Nanobody recognition of an archaeal lipoate–protein ligase

The site on this lipoate–protein ligase, from an Altiarchaeales archaeon, posed a problem of mixed chemistry. Its strands presented arginines and an aspartate among nonpolar side chains and backbone groups, beside a loop phenylalanine and an acidic helix. A nanobody had to cover the nonpolar surface while accommodating charges of both signs. All structures and binding outcomes described here were computational estimates, and none was measured.

Target: MEFQEVKMLSSNYKSSGGLIRIRADIQENKINDIMITGDFFIFPDSRIEEIENALEGKELNLDEIRNTIDEILKDSQSTLETEDFVNAIAGLQQEKLAE

Starting nanobody: QVQLVESGGGLVQAGDSLRLACAASGITFSIAAMGWFRQAPGKEREYIARIIIFSDDTYYADSVKGRYTISRDNAKNTAYLQMNSLKPEDTANYYCAAARIGSTETDEDDYNYWGQGTQVTVSS

A model of the two together, with the target as the first chain:
Amino acid sequence: MEFQEVKMLSSNYKSSGGLIRIRADIQENKINDIMITGDFFIFPDSRIEEIENALEGKELNLDEIRNTIDEILKDSQSTLETEDFVNAIAGLQQEKLAE
Amino acid sequence: QVQLVESGGGLVQAGDSLRLACAASGITFSIAAMGWFRQAPGKEREYIARIIIFSDDTYYADSVKGRYTISRDNAKNTAYLQMNSLKPEDTANYYCAAARIGSTETDEDDYNYWGQGTQVTVSS
């Protein structure tokens, strides 16, 4: 057991609208920290920071996360859709924890 | 937090070559693109070149196309700008910049992190 080494989970999700890369610190199924980067278009780009901030402290619950992202991306312009971000985040659940 | 440190600037003669380096440190996961801008005395800061970290695709402003080459090494934390056939008009303070989100736009507002700049002076 390596509880002192917090392994950042990562996900790379390639969609037709671009590449989403996520790195997150998940502790007891809660998002302690999350970073979203990648190669895509979004305007205003501050919406990515809003997503990161809104997810910090939340359970890794895809339905709740979908609702949160959908509200944040409302009236934004992007090559990505809410579901693209949800799929990228779902990839964190498939990431092996430190073993 | 990302820190960018430029190096390689200096005084050269017209026709010379010069190679700039930009070393990134800190939370480098957040870097999707690295680029170079320059600012000549009395002018606005001008986009020069960028490289997309995930694809290694490179892009150049028309003013330097064919003379400048942007690249990065296998460590993926350092970008380089090779400048050939330098002209007095290339005299400027050269800035390294990095973006969290790769974009087709060349606006400096798309770049989240900036170095302090390195001076390049090309004498005739």
């Amino acid at each position: 057991m390596e509880f002192q080494e917090v392994k950042m989970l990562s996900s790379n999700y390639k969609s037709s609208g671009g590449l989403i890369r996520i790195r997150a610190d998940i502790q007891e199924n809660k998002i302690n920290d999350i970073m979203i980067t990648g190669d895509f278009f979004i305007f205003p780009d501050s919406r990515i920071e809003e997503i990161e901030n809104a997810l910090e402290g939340k359970e890794l619950n895809l339905d709740e996360i979908r609702n949160t992202i959908d509200e944040i991306l409302k009236d934004s312009q992007s090559t990505l859709e809410t579901e693209d971000f949800v799929n990228a985040i779902a990839g964190l659940q498939q990431e092996k924890l430190a073993e | 937090q990302v820190q960018l440190v430029e190096s390689g600037g200096g005084l050269v003669q017209a026709g010379d070559s010069l190679r700039l380096a930009c070393a990134a440190s800190g939370i480098t996961f957040s870097i999707a693109a690295m680029g170079w801008f320059r600012q000549a005395p009395g002018k606005e800061r001008e986009y020069i070149a960028r490289i997309i970290i995930f694809s290694d695709d490179t892009y150049y402003a028309d003013s330097v196309k064919g003379r400048y080459t942007i690249s990065r090494d296998n460590a993926k934390n350092t970008a380089y700008l090779q400048m050939n056939s330098l002209k007095p008009e290339d005299t400027a303070n050269y800035y390294c910049a990095a973006a969290r989100i790769g974009s087709t736009e060349t606006d400096e507002d798309d770049y989240n992190y900036w170095g302090q700049g390195t001076q390049v002076t090309v004498s005739s």

Residues were numbered sequentially along each chain, not by an antibody convention. Every substitution was made in the nanobody, on the best sequence so far, called the working design.

1. Here Gly102Arg + Glu105Trp sharply lowered predicted binding. In CDR3, Gly102 had formed a backbone hydrogen bond with target Gly38, while Glu105 only grazed target Phe41. The variant could not be placed reliably. A long arginine may have crowded the backbone pairing, but the tryptophan could also have been responsible.

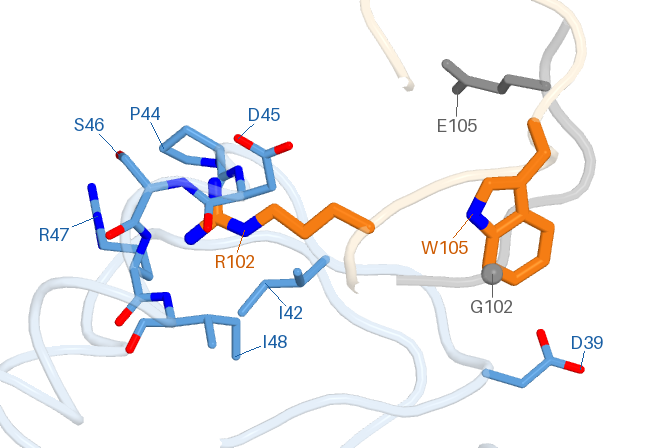
Gly102Arg + Glu105Trp, laid onto the earlier pose near target Asp39, Ile42 and Asp45, with old side chains gray, new ones orange and target residues blue. Each close-up shows one of several predicted models, with close polar atoms joined by dashes; a bond that most other predictions lack is treated as absent in the text.

2. Predicted binding after Ile53Arg + Ser55Ile deteriorated greatly. Neither CDR2 residue had kept a steady contact with the target, yet the variant found no dependable pose. The contacts offered no explanation.

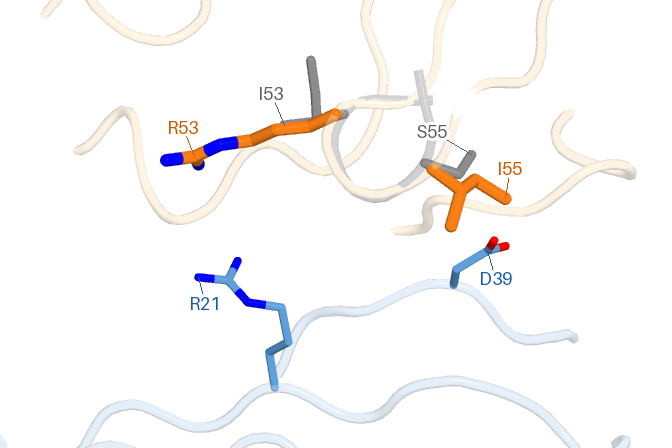
Ile53Arg + Ser55Ile, laid onto the earlier pose near target Arg21 and Asp39.

3. When Ile101Met was introduced, the modelled complex was much weaker. Ile101 in CDR3 had rested against target Phe40, and with methionine the binding geometry became uncertain. Both side chains are nonpolar, so the branched, less flexible shape of isoleucine probably mattered.

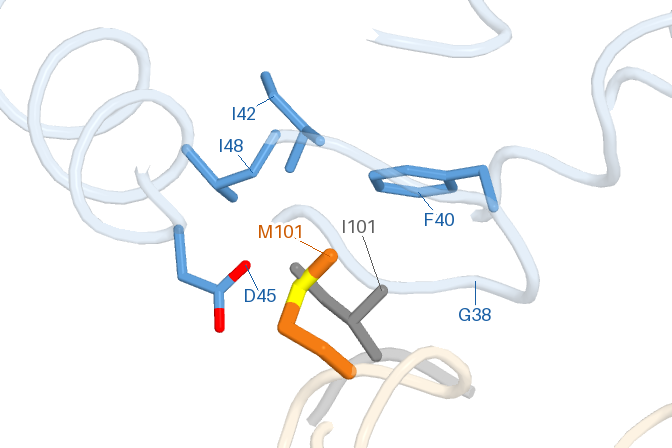
Ile101Met beside target Phe40, Ile42 and Ile48.

4. Relative to the working design, Phe29Tyr + Phe54Tyr was predicted to disfavor complex formation strongly. Phe29 in CDR1 had lain across target Arg21, Ile22, Arg23, Met35 and Thr37, and Phe54 in CDR2 against target Leu19, Arg21 and Gly38. No credible pose remained. Each ring gained only a hydroxyl, which can be costly to bury, but the two effects could not be separated.

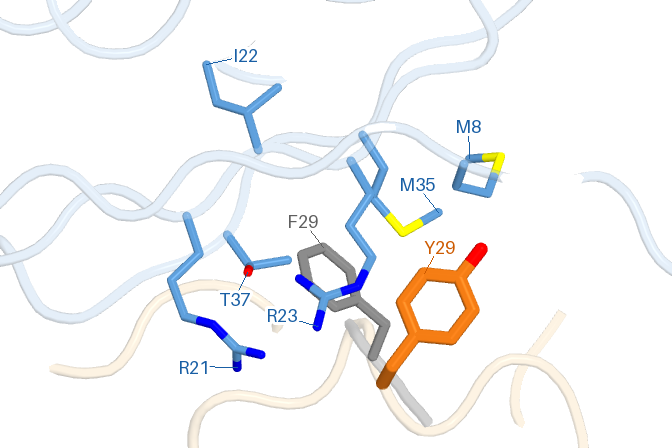
Phe29Tyr beside target Arg21, Arg23 and Met35.

5. Here Arg100Glu lowered computed binding severely. Arg100 in CDR3 had formed salt bridges with target Glu49 and Glu52, and hydrogen bonds with target Ile36 and Thr37. The variant had no well-defined placement, plausibly because charge reversal turned attraction to the acidic helix into repulsion.

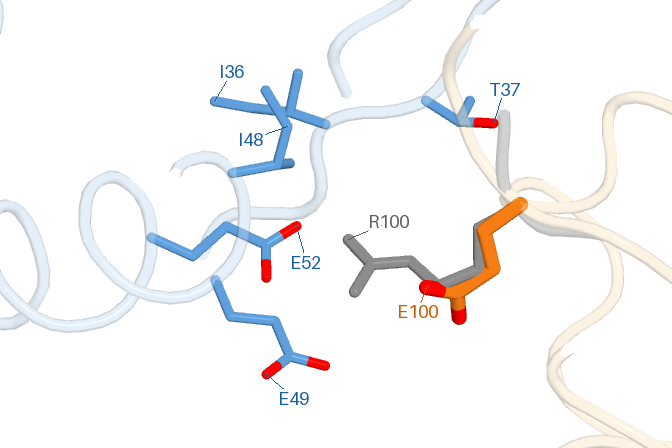
Arg100Glu, laid onto the earlier pose near target Ile36, Glu49 and Glu52.

6. Expected binding after Phe29Ala + Arg100Gln fell steeply. Alanine removed the ring that had covered the target strands, and glutamine removed the charge that had paired with the helix glutamates. Either loss might have explained why no reliable complex emerged.

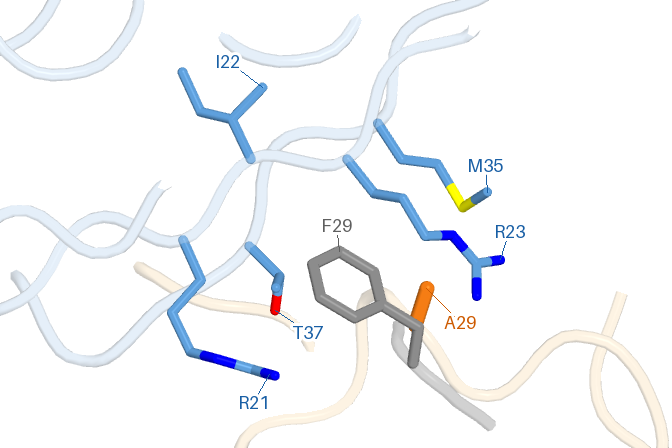
Phe29Ala, laid onto the earlier pose near target Arg21, Met35 and Thr37.

7. With Phe29Arg, the predicted complex was far weaker. The substitution exchanged a flat hydrocarbon ring for a flexible cation where target Arg21 and Arg23 already carried positive charge. Lost packing and repulsion probably both contributed to the unresolved pose.

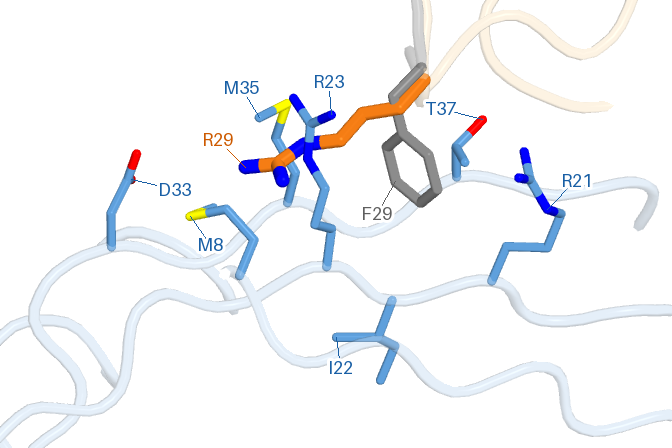
Phe29Arg, laid onto the earlier pose near target Arg21, Arg23 and Met35.

8. Against the working design, Phe29Ile + Phe54Asn strongly disfavored association in the model. Both rings that had flanked target Arg21 were gone, and no trustworthy pose was found. Aromatic faces can lie against arginine in a way that neither replacement reproduces, although the responsible substitution was not isolated.

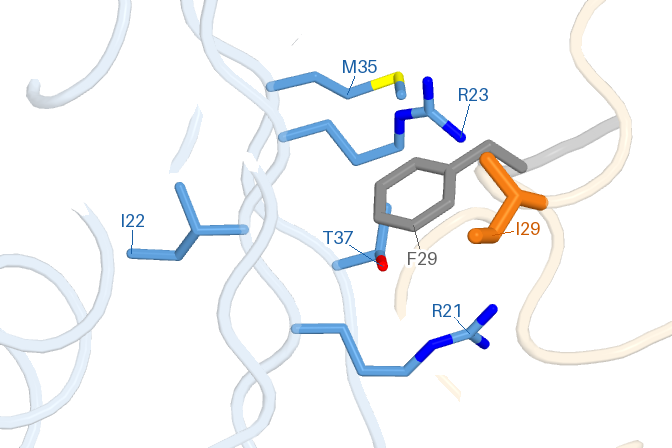
Phe29Ile beside target Arg21, Ile22 and Met35.

9. Here Ser30Asp raised predicted binding. Ser30 in CDR1 had only brushed target Met35 and Thr37, whereas aspartate lay against target Arg23 and formed a salt bridge with it. Nearby, the nanobody's Ile27 moved from target Met35 to Arg23, its Phe29 exchanged target Thr37 for Ser10, and its Ala32 reached target Gly38. Its Arg100 lost the backbone hydrogen bond to target Thr37. The new charge pair apparently outweighed the losses, and this became the working design.

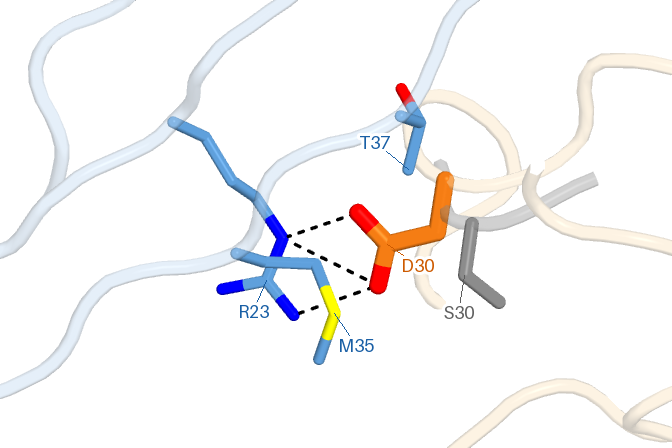
Ser30Asp beside target Arg23, Met35 and Thr37.

10. Modelled binding after Phe54Leu + Gly102Val deteriorated sharply. Leucine replaced the CDR2 ring that lay on target Leu19 and Arg21, and valine put a branched side chain at the backbone pairing with target Gly38. Either might have caused the failure to settle on a pose.

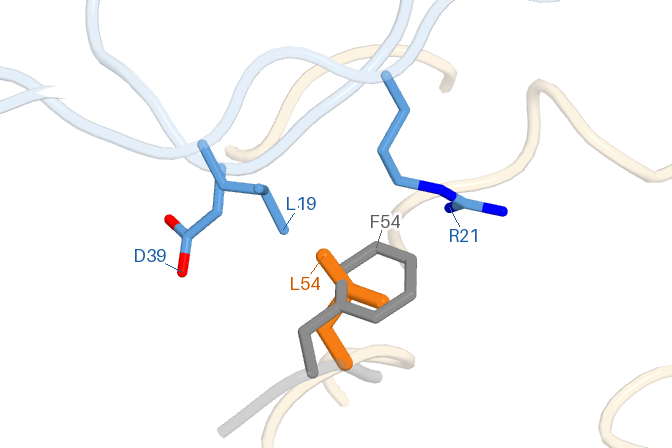
Phe54Leu beside target Leu19, Arg21 and Asp39.

11. When Phe54Ser was introduced, the computed complex was weaker. Serine gave up the packing on target Leu19 and Arg21 and instead hydrogen-bonded to target Asp39. CDR1 shifted back toward target Met35 and Thr37, and the nanobody's Asp30 lost its salt bridge to target Arg23. The new hydrogen bond seemed insufficient compensation.

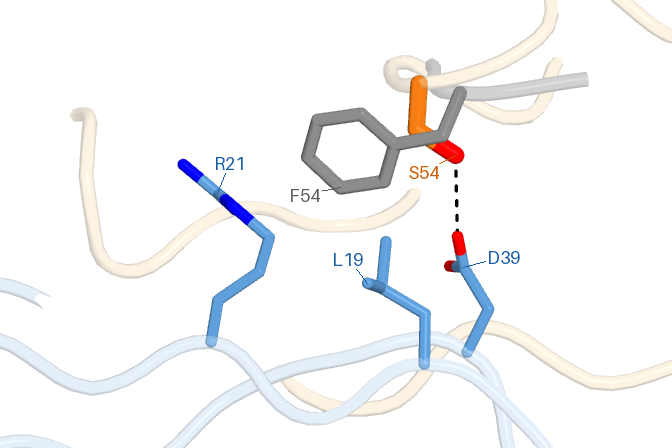
Phe54Ser beside target Leu19, Arg21 and Asp39.

12. Relative to the working design, Phe54Tyr + Ser103Gly left predicted complex formation essentially unaffected. Tyrosine kept the packing on target Leu19 and Arg21, reached Gly38 and hydrogen-bonded to Arg21. In CDR3, Gly103 made a backbone hydrogen bond with target Phe40, which serine had scarcely met. The added contacts brought no clear gain, and the pair was not retained. Tyrosine's tolerance here suggested that position 29 had been the difficulty in design 4.

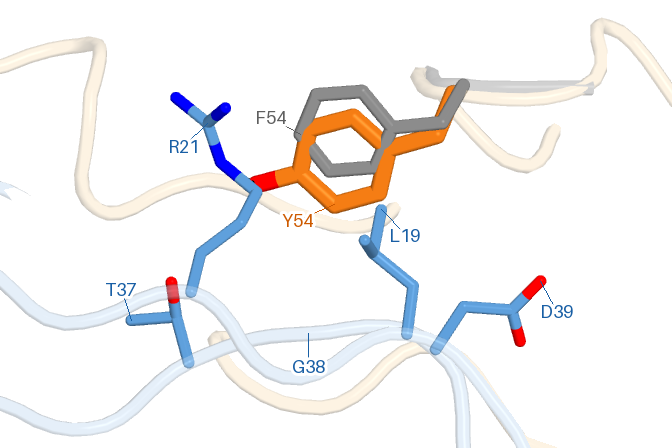
Phe54Tyr beside target Leu19, Arg21 and Gly38.

13. Here Phe29Tyr + Asp30Glu greatly lowered expected binding. Phe29 had contacted target Ser10 and Arg21 through Arg23, with a backbone hydrogen bond to Arg21, while Asp30 paired with target Arg23. No secure pose survived. The recurrence of Tyr29 made its hydroxyl a suspect, but the longer acid could also have upset the salt bridge.

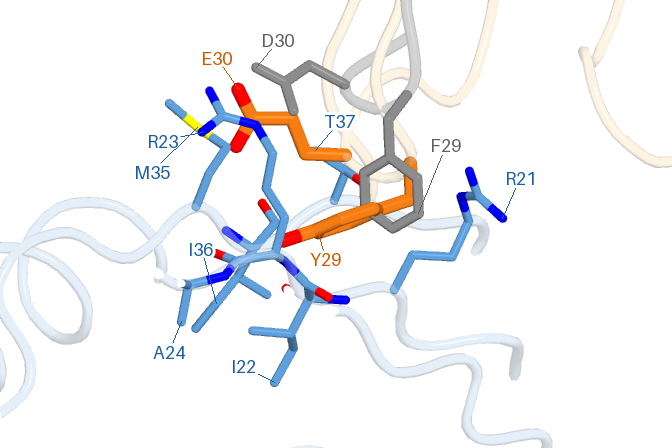
Phe29Tyr + Asp30Glu, laid onto the earlier pose near target Arg21, Arg23 and Met35.

14. Predicted binding after Phe54Ile fell drastically. The ring's packing on target Leu19 and Arg21 gave way to an indeterminate pose. Isoleucine fared worse than serine had, perhaps because it offered neither an aromatic face for the arginine nor a hydroxyl for target Asp39.

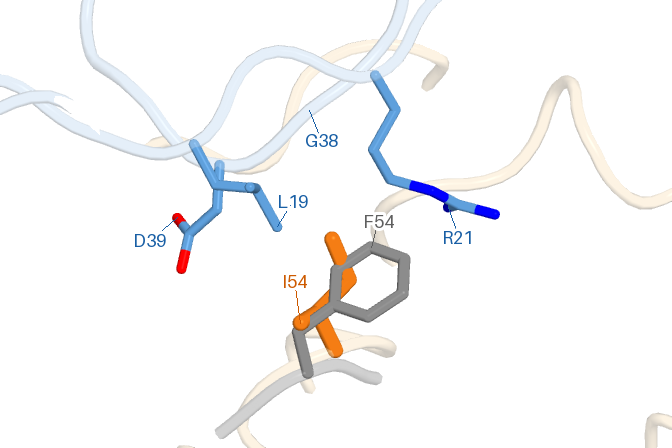
Phe54Ile beside target Leu19, Arg21 and Asp39.

15. With Phe29Leu, the modelled complex was much weaker. Leucine preserved nonpolar character at the patch formed by target Ser10, Arg21, Ile22 and Arg23, but yielded no reliable placement. Hydrophobicity alone appeared insufficient, pointing to the size and flatness of the phenyl ring.

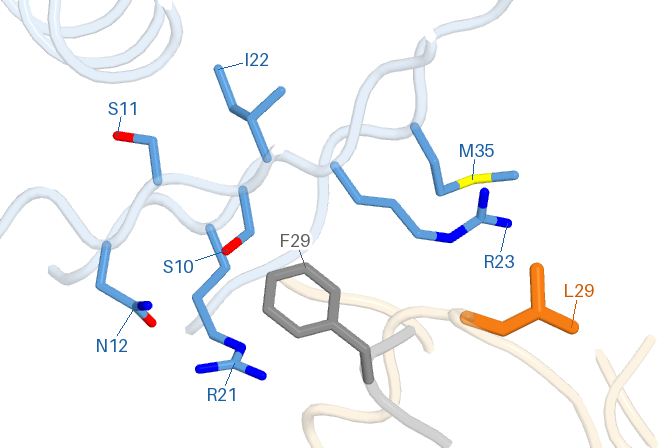
Phe29Leu, laid onto the earlier pose near target Ser10, Arg21 and Arg23.

16. Compared with the working design, Phe54Ser + Gly102Ser was predicted to favor complex formation. Both serines hydrogen-bonded to target Asp39, and Ser102 kept the backbone pairing with target Gly38. The ring's packing on target Leu19 and Arg21 was lost, as was the contact of nanobody Ile52 with Asp39. Since Phe54Ser alone had been unfavorable, Gly102Ser made the difference in that background, probably by adding a second donor for the carboxylate. It was not tested beside Phe54. Both substitutions entered the working design.

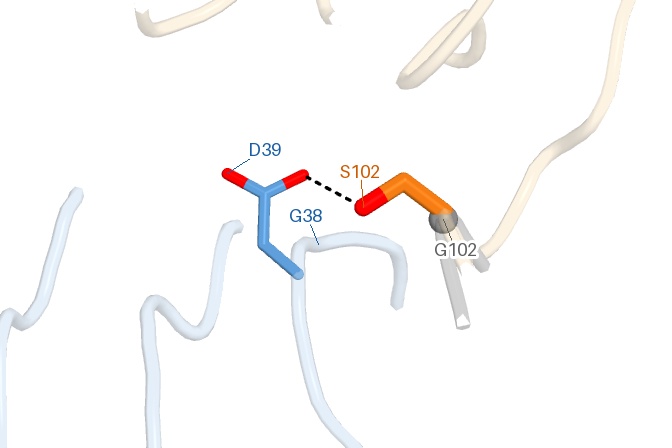
Gly102Ser beside target Gly38 and Asp39.

17. Here Ser102His lowered computed binding. Histidine kept the backbone hydrogen bond to target Gly38 and added one to Phe40, while nanobody Asp30 gained contact with target Met35 and Thr37. However, the side-chain hydrogen bond to target Asp39 disappeared, suggesting that it was worth more than these additions.

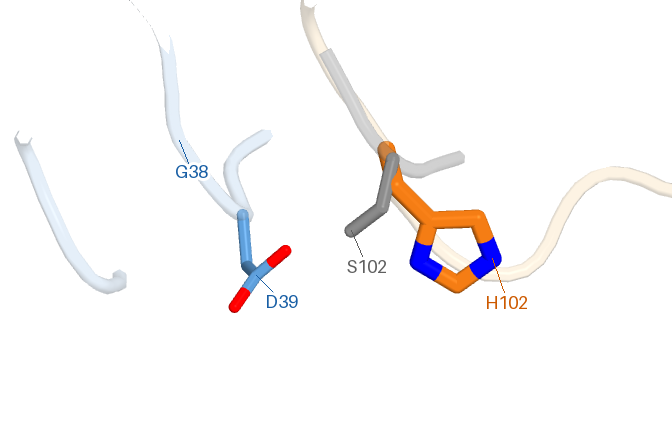
Ser102His beside target Gly38 and Asp39.

18. Predicted binding after Ile27Arg + Ala32Leu deteriorated severely. In CDR1, Ile27 had leaned on target Arg23 and Ala32 on target Gly38. The variant could not be positioned with confidence. Repulsion between arginines or crowding by leucine could each have accounted for this.

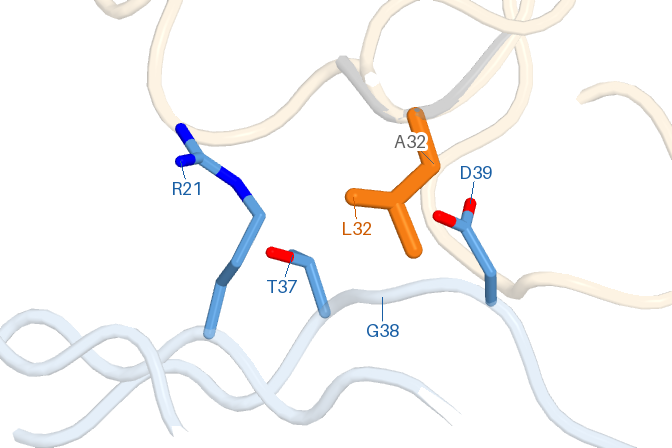
Ala32Leu, laid onto the earlier pose near target Thr37, Gly38 and Asp39.

The best sequence was design 16, carrying Ser30Asp + Phe54Ser + Gly102Ser. Its predicted binding was far better than that of the starting nanobody, although its modelled interface was only moderately certain.

Final nanobody: QVQLVESGGGLVQAGDSLRLACAASGITFDIAAMGWFRQAPGKEREYIARIIISSDDTYYADSVKGRYTISRDNAKNTAYLQMNSLKPEDTANYYCAAARISSTETDEDDYNYWGQGTQVTVSS

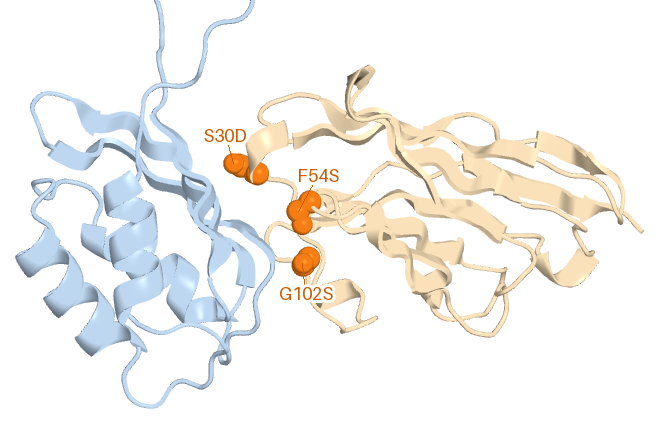
The final complex, with the target pale blue, the nanobody pale orange and the side chains that differ from the start as orange spheres.

The predictions favored a binder that met each part of the site on its own terms. In CDR1, this meant phenylalanine at 29 against target Arg21, Ile22 and Arg23, and aspartate at 30 paired with Arg23, flanked by nonpolar Ile27 and small Ala32. In CDR3, it meant arginine at 100 reaching target Glu52 and the Ile36 backbone, and isoleucine at 101 against target Phe40 and Ile48. Small hydroxyl side chains at both 54 and 102 suited target Asp39, with the backbone of 102 bonded to target Gly38. While 102 was glycine, an aromatic ring served best at 54.

The predictions argued against every replacement tried for Phe29, against removing or reversing the charge at 100, and against methionine at 101, aliphatic side chains at 54 and bulky ones at 102, although some of this evidence came only from paired substitutions. Throughout, they favored matching shape and charge over simply accumulating contacts.